# A minibinder against a Roseivirga DUF4142 protein

The target is a DUF4142 domain-containing protein from an unclassified Roseivirga, possibly just one domain of it.

Target: MTLVQAQSNKEAEADSVVFFYASLKMRGGLNVVSPIDSVSLPKKGIKQELFKLNASNRLRFVKFAQKELGDPTLSAKINNRTNILEANGDLRQLKSDLDKFLSQNKGNVYNLLNFIFTKPGGEKALKKETRYE

Starting binder: NEIKLLYFMAIDQAKGMSIEDQKINAKATAEEMMKEAPPEEKDLVKELTKKLFKFVKDEEDKQ

Co-folded model of the target and the binder:
């Protein structure tokens, strides 16, 4: 029973792939978006993992945007109600949402194509040596 | 200061969440910011974390 239960629980605890992008909505209608990326998260506790993903990348995306756009005051222009991370389990749906957003805001979007997300399961992407000195 | 901004953003995002989600978001925010903050910012992170948890407590008490 224990081995059979463990195998069943292992399948129920399998990862789920979540697709996402980051966005900053600024006062005055200007927007900044990241590329779409994906992450494999445990189905159990997936909400907690999504909150961690958002929290770990929020500052990184703002700082990256400031540097990329050459605007060190960009953080003061962000609409405080902006959600950084837009996530969906369905890639086609997320692509459709992003394409609609880009079409509706043509001329008022910066696409930061080279932003790289830090992912909870990807400690090697963060590297053990943090360079924030 | 970007750390202050991120905590204000976390509070604003929490306003649309259930109390349970606010608690999860607050814990995740505190853990990630304490891990990433440079040593000279850790006291600020602790102070802002207390304010974030107080916000969640105050929201819970309104129920």
């Amino acid at each position: 029973m224990t081995l059979v239960q463990a195998q069943s629980n292992k399948e129920a605890e399998a990862d789920s792939v979540v697709f996402f992008y980051a966005s900053l909505k600024m006062r005055g209608g200007l927007n900044v978006v990241s590329p779409i990326d994906s992450v494999s998260l445990p189905k159990k506790g997936i909400k907690q993992e999504l909150f961690k993903l958002n929290a770990s990348n929020r500052l990184r995306f703002v700082k990256f945007a400031q540097k990329e756009l050459g605007d060190p005051t960009l953080s003061a222009k962000i609409n405080n109600r902006t959600n950084i991370l837009e996530a969906n389990g369905d890639l086609r749906q997320l692509k459709s949402d992003l394409d609609k957003f880009l079409s509706q805001n043509k001329g008022n979007v910066y696409n930061l194509l080279n932003f790289i997300f830090t992912k909870p399961g990807g400690e090697k992407a963060l590297k053990k040596e943090t360079r924030y000195e | 200061n970007e750390i202050k901004l991120l905590y204000f953003m976390a509070i604003d995002q929490a306003k649309g969440m259930s109390i349970e989600d606010q608690k999860i978001n607050a814990k995740a925010t505190a853990e990630e910011m304490m891990k990433e903050a440079p040593p000279e910012e850790k006291d600020l992170v602790k102070e802002l974390t207390k304010k974030l948890f107080k916000f969640v407590k105050d929201e819970e008490d309104k129920q």

All structures and effects on binding described here were predicted by computer, not measured in a laboratory.

## The binder's second helix and the target helix around F51

The first mutant was E32->G, in the binder's second helix, where the glutamate rested against the target's A55 and S56. Introducing it left the predicted affinity about where it started, and it was not kept. Glycine only grazed those residues, while the binder's first helix gained contacts with the target's L59 and N80 and lost one with R58. The glutamate's packing seemed dispensable in this setting.

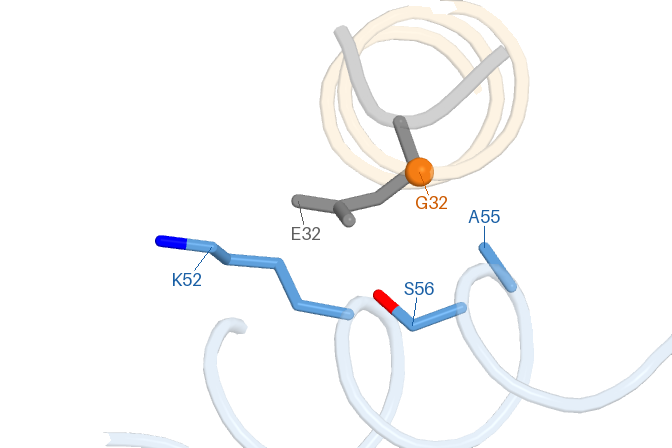
E32->G near the target's K52, A55 and S56, with the old side chain in gray, the new one in orange and target residues in blue. The close-ups each come from a single predicted structure, whose polar contacts are dashed; the text follows the consensus of the predictions, so the two can differ.

In the same helix, I24->M replaced an isoleucine that lay against the target's Q48 and F51. Predicted affinity after this substitution improved, and the mutant became the best design so far. Methionine kept those contacts and also reached K47. Its longer, unbranched side chain probably lay more easily across the phenyl ring and the nonpolar stem of the lysine.

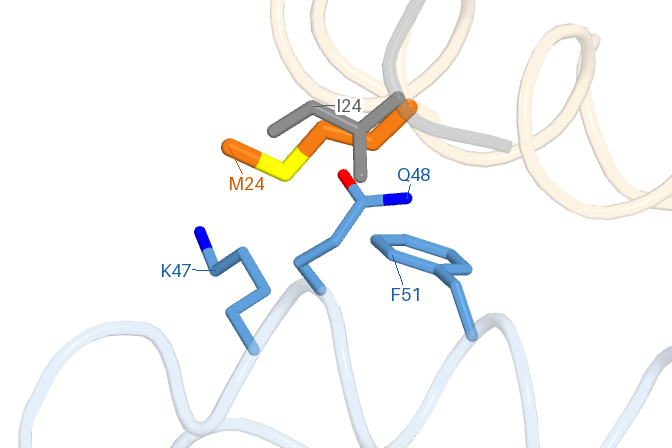
I24->M beside the target's K47, Q48 and F51.

One turn away, D21->V removed an aspartate that touched the target's K47 and F51 and formed a salt bridge with K47. There was reason to expect much weaker binding, so D21 stayed. The mutant could not be placed reliably on the target, leaving no new contacts to read. Valine cannot pair with a lysine's charge, which may explain the loss.

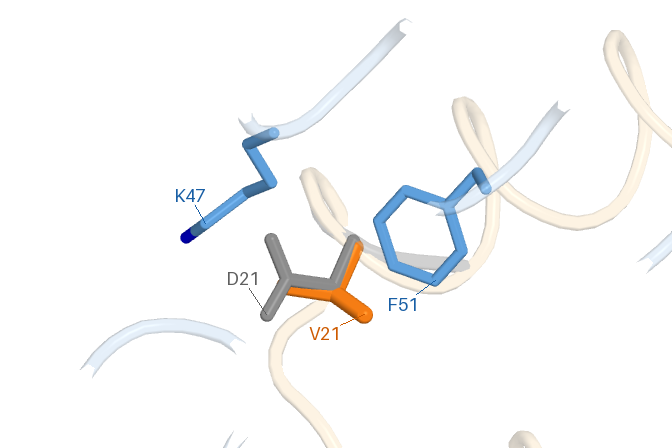
D21->V overlaid on the earlier design's pose, with the target's K47 and F51.

Farther along the helix, E36->M changed a glutamate that only brushed the target's S56 and R60. If tested, this mutant was expected to come out level with the best design so far, and it was set aside. Methionine settled against the target's L59. The binder's E2 traded a hydrogen bond to Q66 for a salt bridge with K63, and its M9 reached V62. These new contacts apparently brought no net benefit.

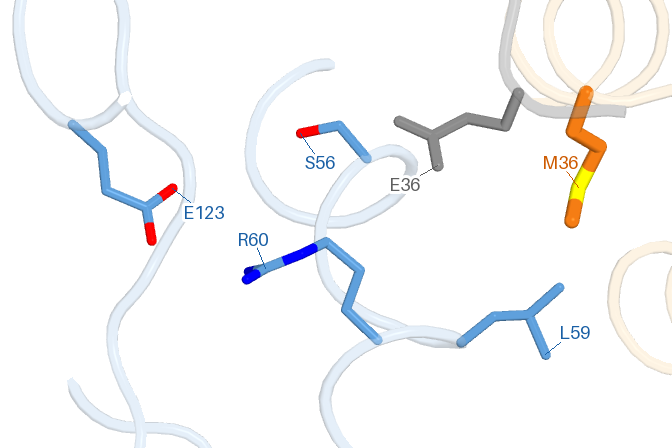
E36->M with the target's S56, L59, R60 and E123.

N25->K altered a binder asparagine that sat against the target's F51. Checked in silico, it looked like a severe downgrade and was dropped. No trustworthy bound arrangement emerged. A lysine here may have been too long for the space, or its charge may have been unwelcome near the target's R58.

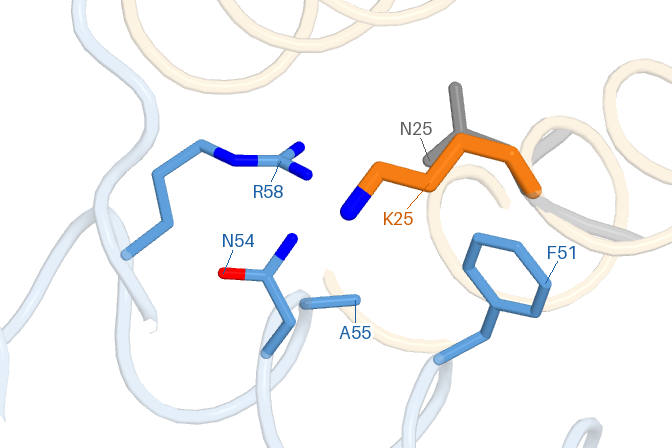
N25->K superimposed on the earlier design's pose, with the target's F51, N54, A55 and R58.

D21->I put a larger nonpolar side chain in place of the aspartate that paired with the target's K47 and touched F51. Introducing it sharply lowered the predicted affinity, and D21 was retained. Again the binder's position on the target was uncertain. Valine and isoleucine both lack the charge, suggesting that the salt bridge mattered, though both also branch close to the backbone and may have fitted poorly.

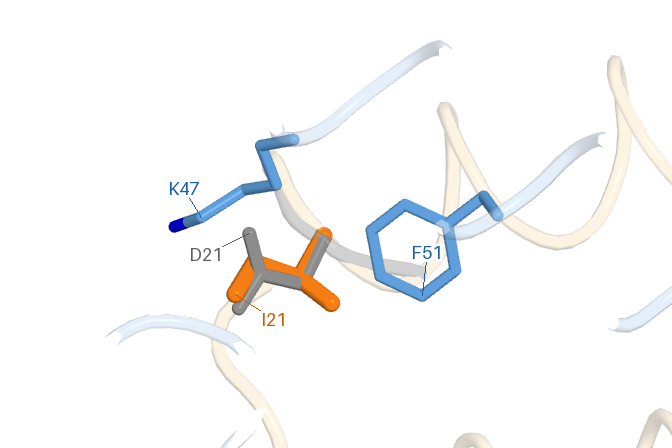
D21->I laid onto the earlier design's pose, next to the target's K47 and F51.

E36->R reversed the charge of the binder glutamate that skimmed the target's S56 and R60. Computed affinity afterwards was essentially unchanged, so the best design so far stood. The arginine came close to the like-charged K63. However, the binder's E2 again left Q66 to pair with K63, M9 reached V62, and N25 hydrogen-bonded to R58. Those gains may have offset the repulsion.

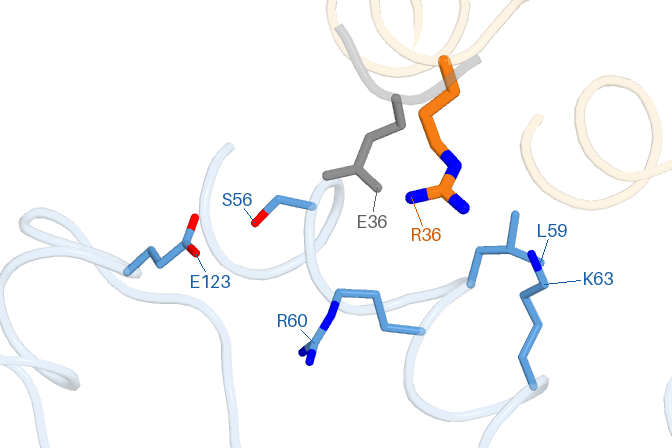
E36->R among the target's S56, L59, R60, K63 and E123.

## Both helices and the loop beyond them

In the binder's first helix, M9->A shortened a methionine that leaned on I84, in a target strand. The prediction gave reason to expect weaker binding, and M9 stayed. Alanine made only a glancing contact with T82. It was probably too short to replace the hydrophobic contact with I84.

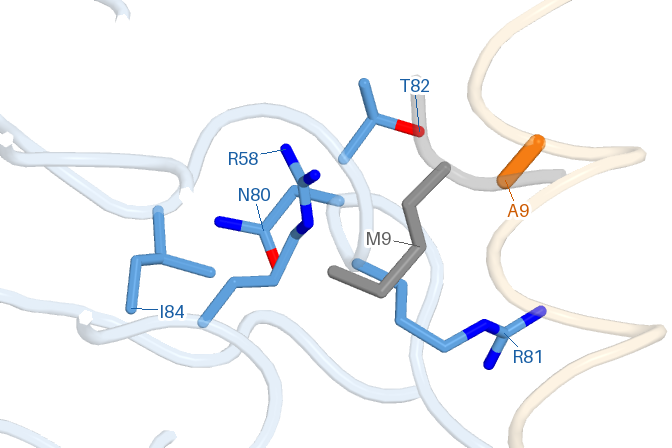
M9->A with the target's R58, N80, R81, T82 and I84.

E40->K lay in the loop after the binder's second helix, where the glutamate had no lasting contact with the target. In a test, this mutant was predicted to finish ahead of the best design so far, and it was carried forward alongside I24->M. The lysine made no lasting contact either. Elsewhere, the binder's E2 switched from Q66 to a salt bridge with K63, L5 met L59 and M9 met V62, while D12 lost its packing against R81 and D21 its packing against K47. Similar shifts had accompanied the neutral substitutions at position 36, so the contacts did not explain this gain.

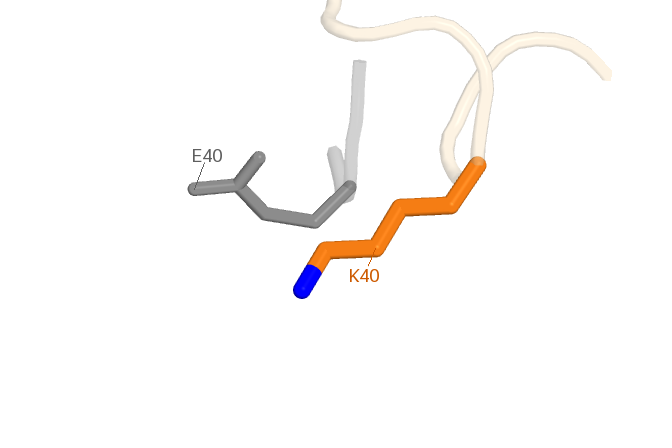
E40->K, with no target residue near enough to be drawn.

A28->N enlarged an alanine in the binder's second helix that nestled against the target's F51 and K52. The computed check pointed to a large downgrade, and the mutant was discarded. Asparagine touched K52 but lost F51, and the binder's M9 and E32 came away from V62 and S56, despite added packing by E2 and D21. A larger, polar side chain probably could not occupy the close fit that a methyl group had made with the ring.

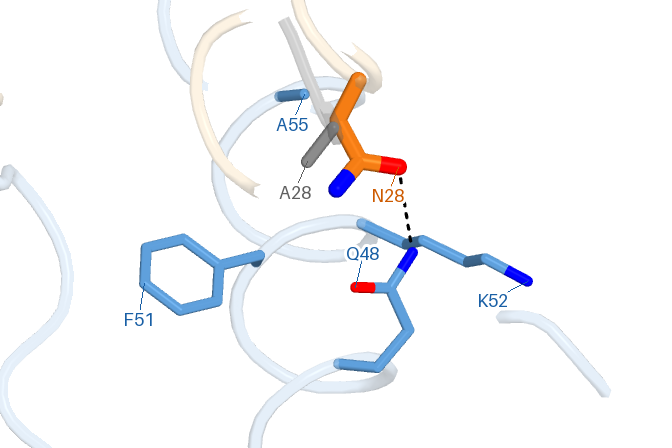
A28->N facing the target's Q48, F51, K52 and A55.

D12->A trimmed a first-helix aspartate that lightly touched the target's loop residues N79 and N80. Introducing it lowered the modelled affinity, so D12 remained. Alanine made similarly faint contacts, with N80 and R81, which explained little. The aspartate's charge may have suited this polar loop and its arginine.

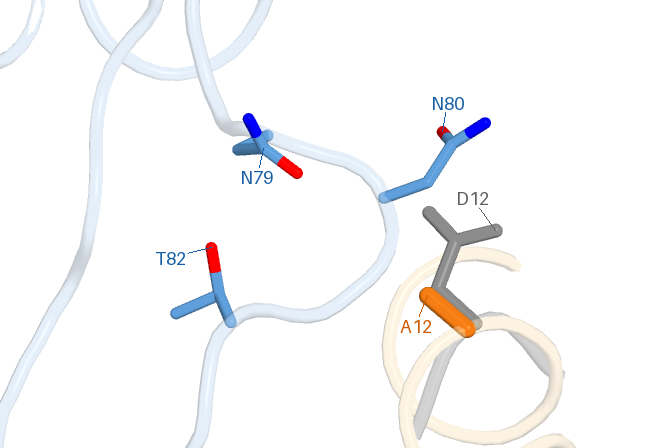
D12->A by the target's N79, N80 and T82.

Nearby, A10->L added bulk where the binder's alanine just reached the target's R58. Predicted affinity after the substitution was greatly reduced, and it was not adopted. Leucine pressed against R58, and M9 and D21 gained packing against N80 and K47. But the E2 salt bridge with K63 disappeared, as did the contacts of L5 with L59 and M9 with V62. The extra bulk probably pushed the first helix out of position.

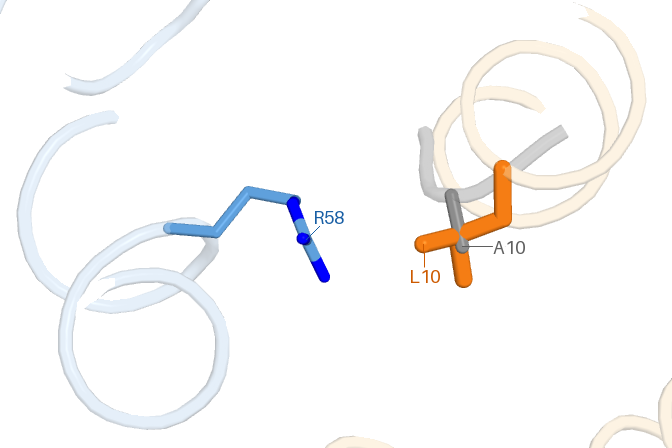
A10->L next to the target's R58.

E32->K placed a positive charge where the binder's glutamate lay against the target's A55 and S56. There was reason to expect far weaker binding, and E32 was kept. Lysine touched the same residues, so packing did not account for the drop. Because glycine had been tolerated earlier, the likelier cause was the added positive charge near the target's K52 and R58, rather than the missing glutamate.

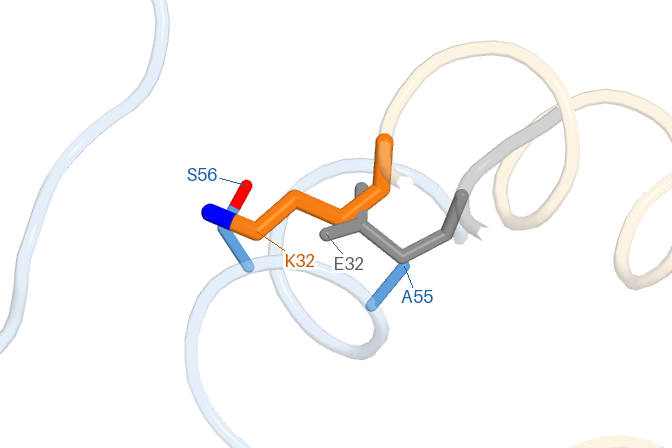
E32->K against the target's A55 and S56.

A10->V made a more modest enlargement of the binder alanine that grazed the target's R58. If tested, it was expected to fall behind the best design so far, and A10 stayed. Valine also only grazed R58, while the binder's Q13 lost its hydrogen bond to N54. The predicted penalty grew from valine to leucine, suggesting that this position had little room to spare.

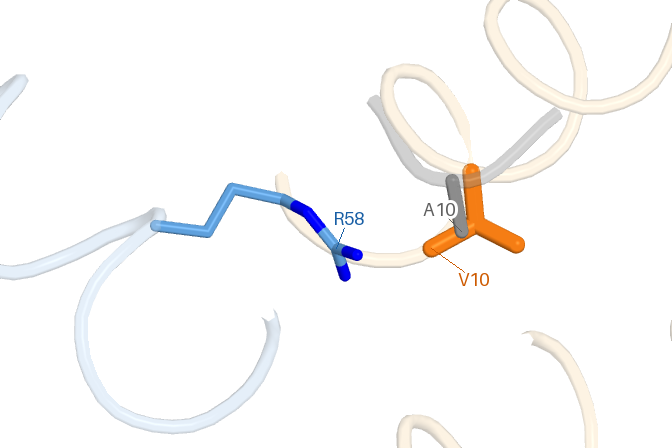
A10->V beside the target's R58.

## The surface around L59 and R58

L6->I changed the shape of a first-helix leucine that, in the best design so far, only skimmed the target's A55, R58 and L59. Checked in silico, it looked like an upgrade, and it joined I24->M and E40->K. Isoleucine packed against L59. The binder's E32 now lay against R58 and formed a salt bridge with it, and D21 regained its packing against K47. In exchange, L5 left L59, M9 left V62 and N25 lost its hydrogen bond to R58. Moving the side chain's branch point seemed to seat the helices more favorably.

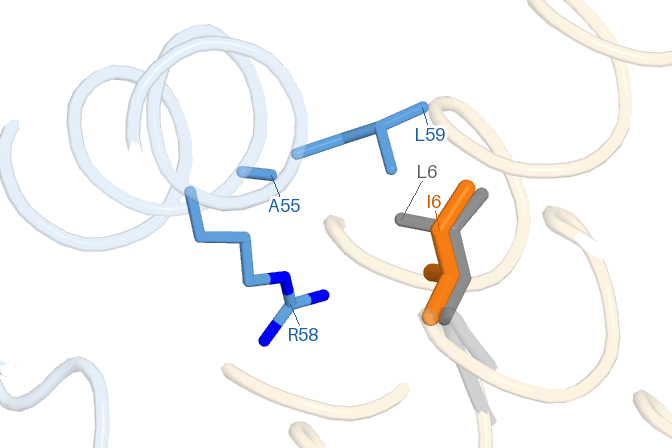
L6->I with the target's A55, R58 and L59.

E36->I replaced a binder glutamate that by now rested on the target's L59. Introducing it reduced the predicted affinity, and it was left out. Isoleucine still touched L59, but the salt bridges from E2 to K63 and from E32 to R58 both vanished. New contacts of E2 with Q66, I6 with R58 and E32 with S56 apparently did not compensate. Methionine and arginine had been tolerated in an earlier design, so isoleucine's rigid, branched shape was a likelier culprit than the lost charge.

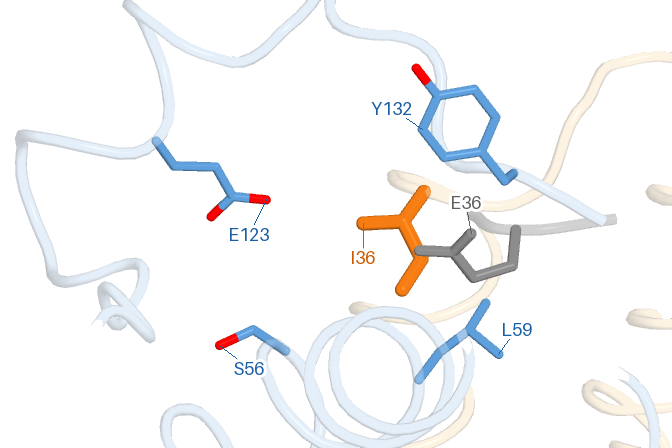
E36->I with the target's S56, L59, E123 and Y132.

## The first helix toward the target's loop and strand

F8->N swapped out a binder phenylalanine that had no persistent contact with the target. Modelled affinity after the swap was about the same, and F8 was left in place. Asparagine stayed clear of the target too, so the position probably contributed little to the interface.

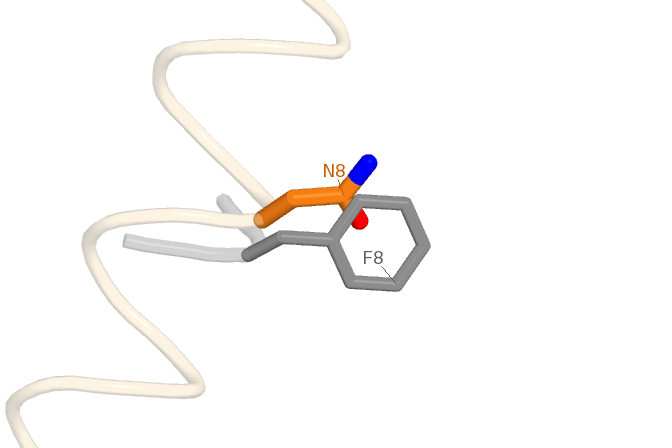
F8->N, with no target residue close enough to appear.

Q13->M replaced a binder glutamine that hydrogen-bonded to the target's N54, R58 and the backbone of N83, and also touched I84. Binding was expected to be neither stronger nor weaker, and Q13 stayed. Methionine gave up those interactions and lay against N54. The contacts alone did not explain the tie, although hydrogen bonds can be worth little when their partners must first shed water.

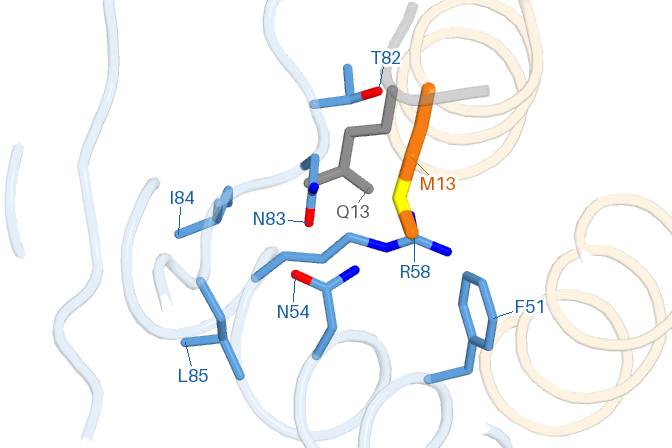
Q13->M among the target's F51, N54, R58, N83 and I84.

## What this target wants from a binder

The best design overall carried L6->I/I24->M/E40->K. It was predicted to bind far better than the starting binder, with a confidently modelled interface.

Final binder: NEIKLIYFMAIDQAKGMSIEDQKMNAKATAEEMMKEAPPKEKDLVKELTKKLFKFVKDEEDKQ

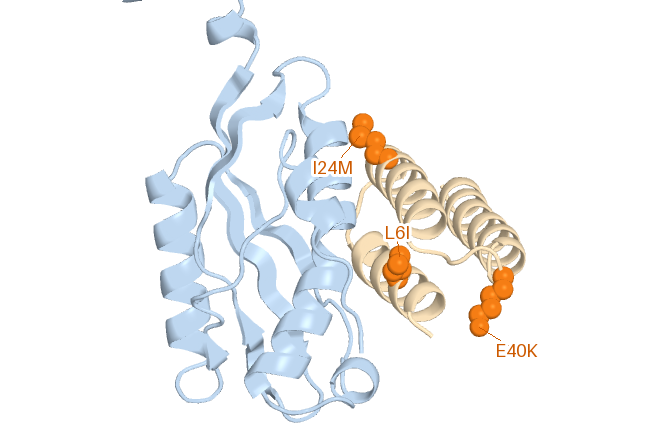
The whole final complex, with the target in pale blue, the binder in pale orange and the side chains that differ from the start as orange spheres.

The predictions favored a binder that surrounded the target's F51, using M17, D21, M24, N25 and A28. They preferred an aspartate at position 21 to pair with K47, a long, flexible methionine at 24, and compact residues at 25 and 28. In the first helix, they favored isoleucine at 6 against the target's L59, methionine over alanine at 9, alanine at 10, and aspartate at 12 beside the N80 and R81 loop.

Acidic binder residues met the target's positive charges, with E2 pairing with K63 and E32 with R58, although glycine was tolerated at 32 before that pair formed. Positions 8 and 13 each accepted a very different side chain, and lysine at 40 helped for reasons the contacts left unclear.

The predictions argued against branched nonpolar residues at binder positions 21 and 36, lysine at 25 or 32, added bulk at 10 or 28, and trimming 9 or 12 to alanine.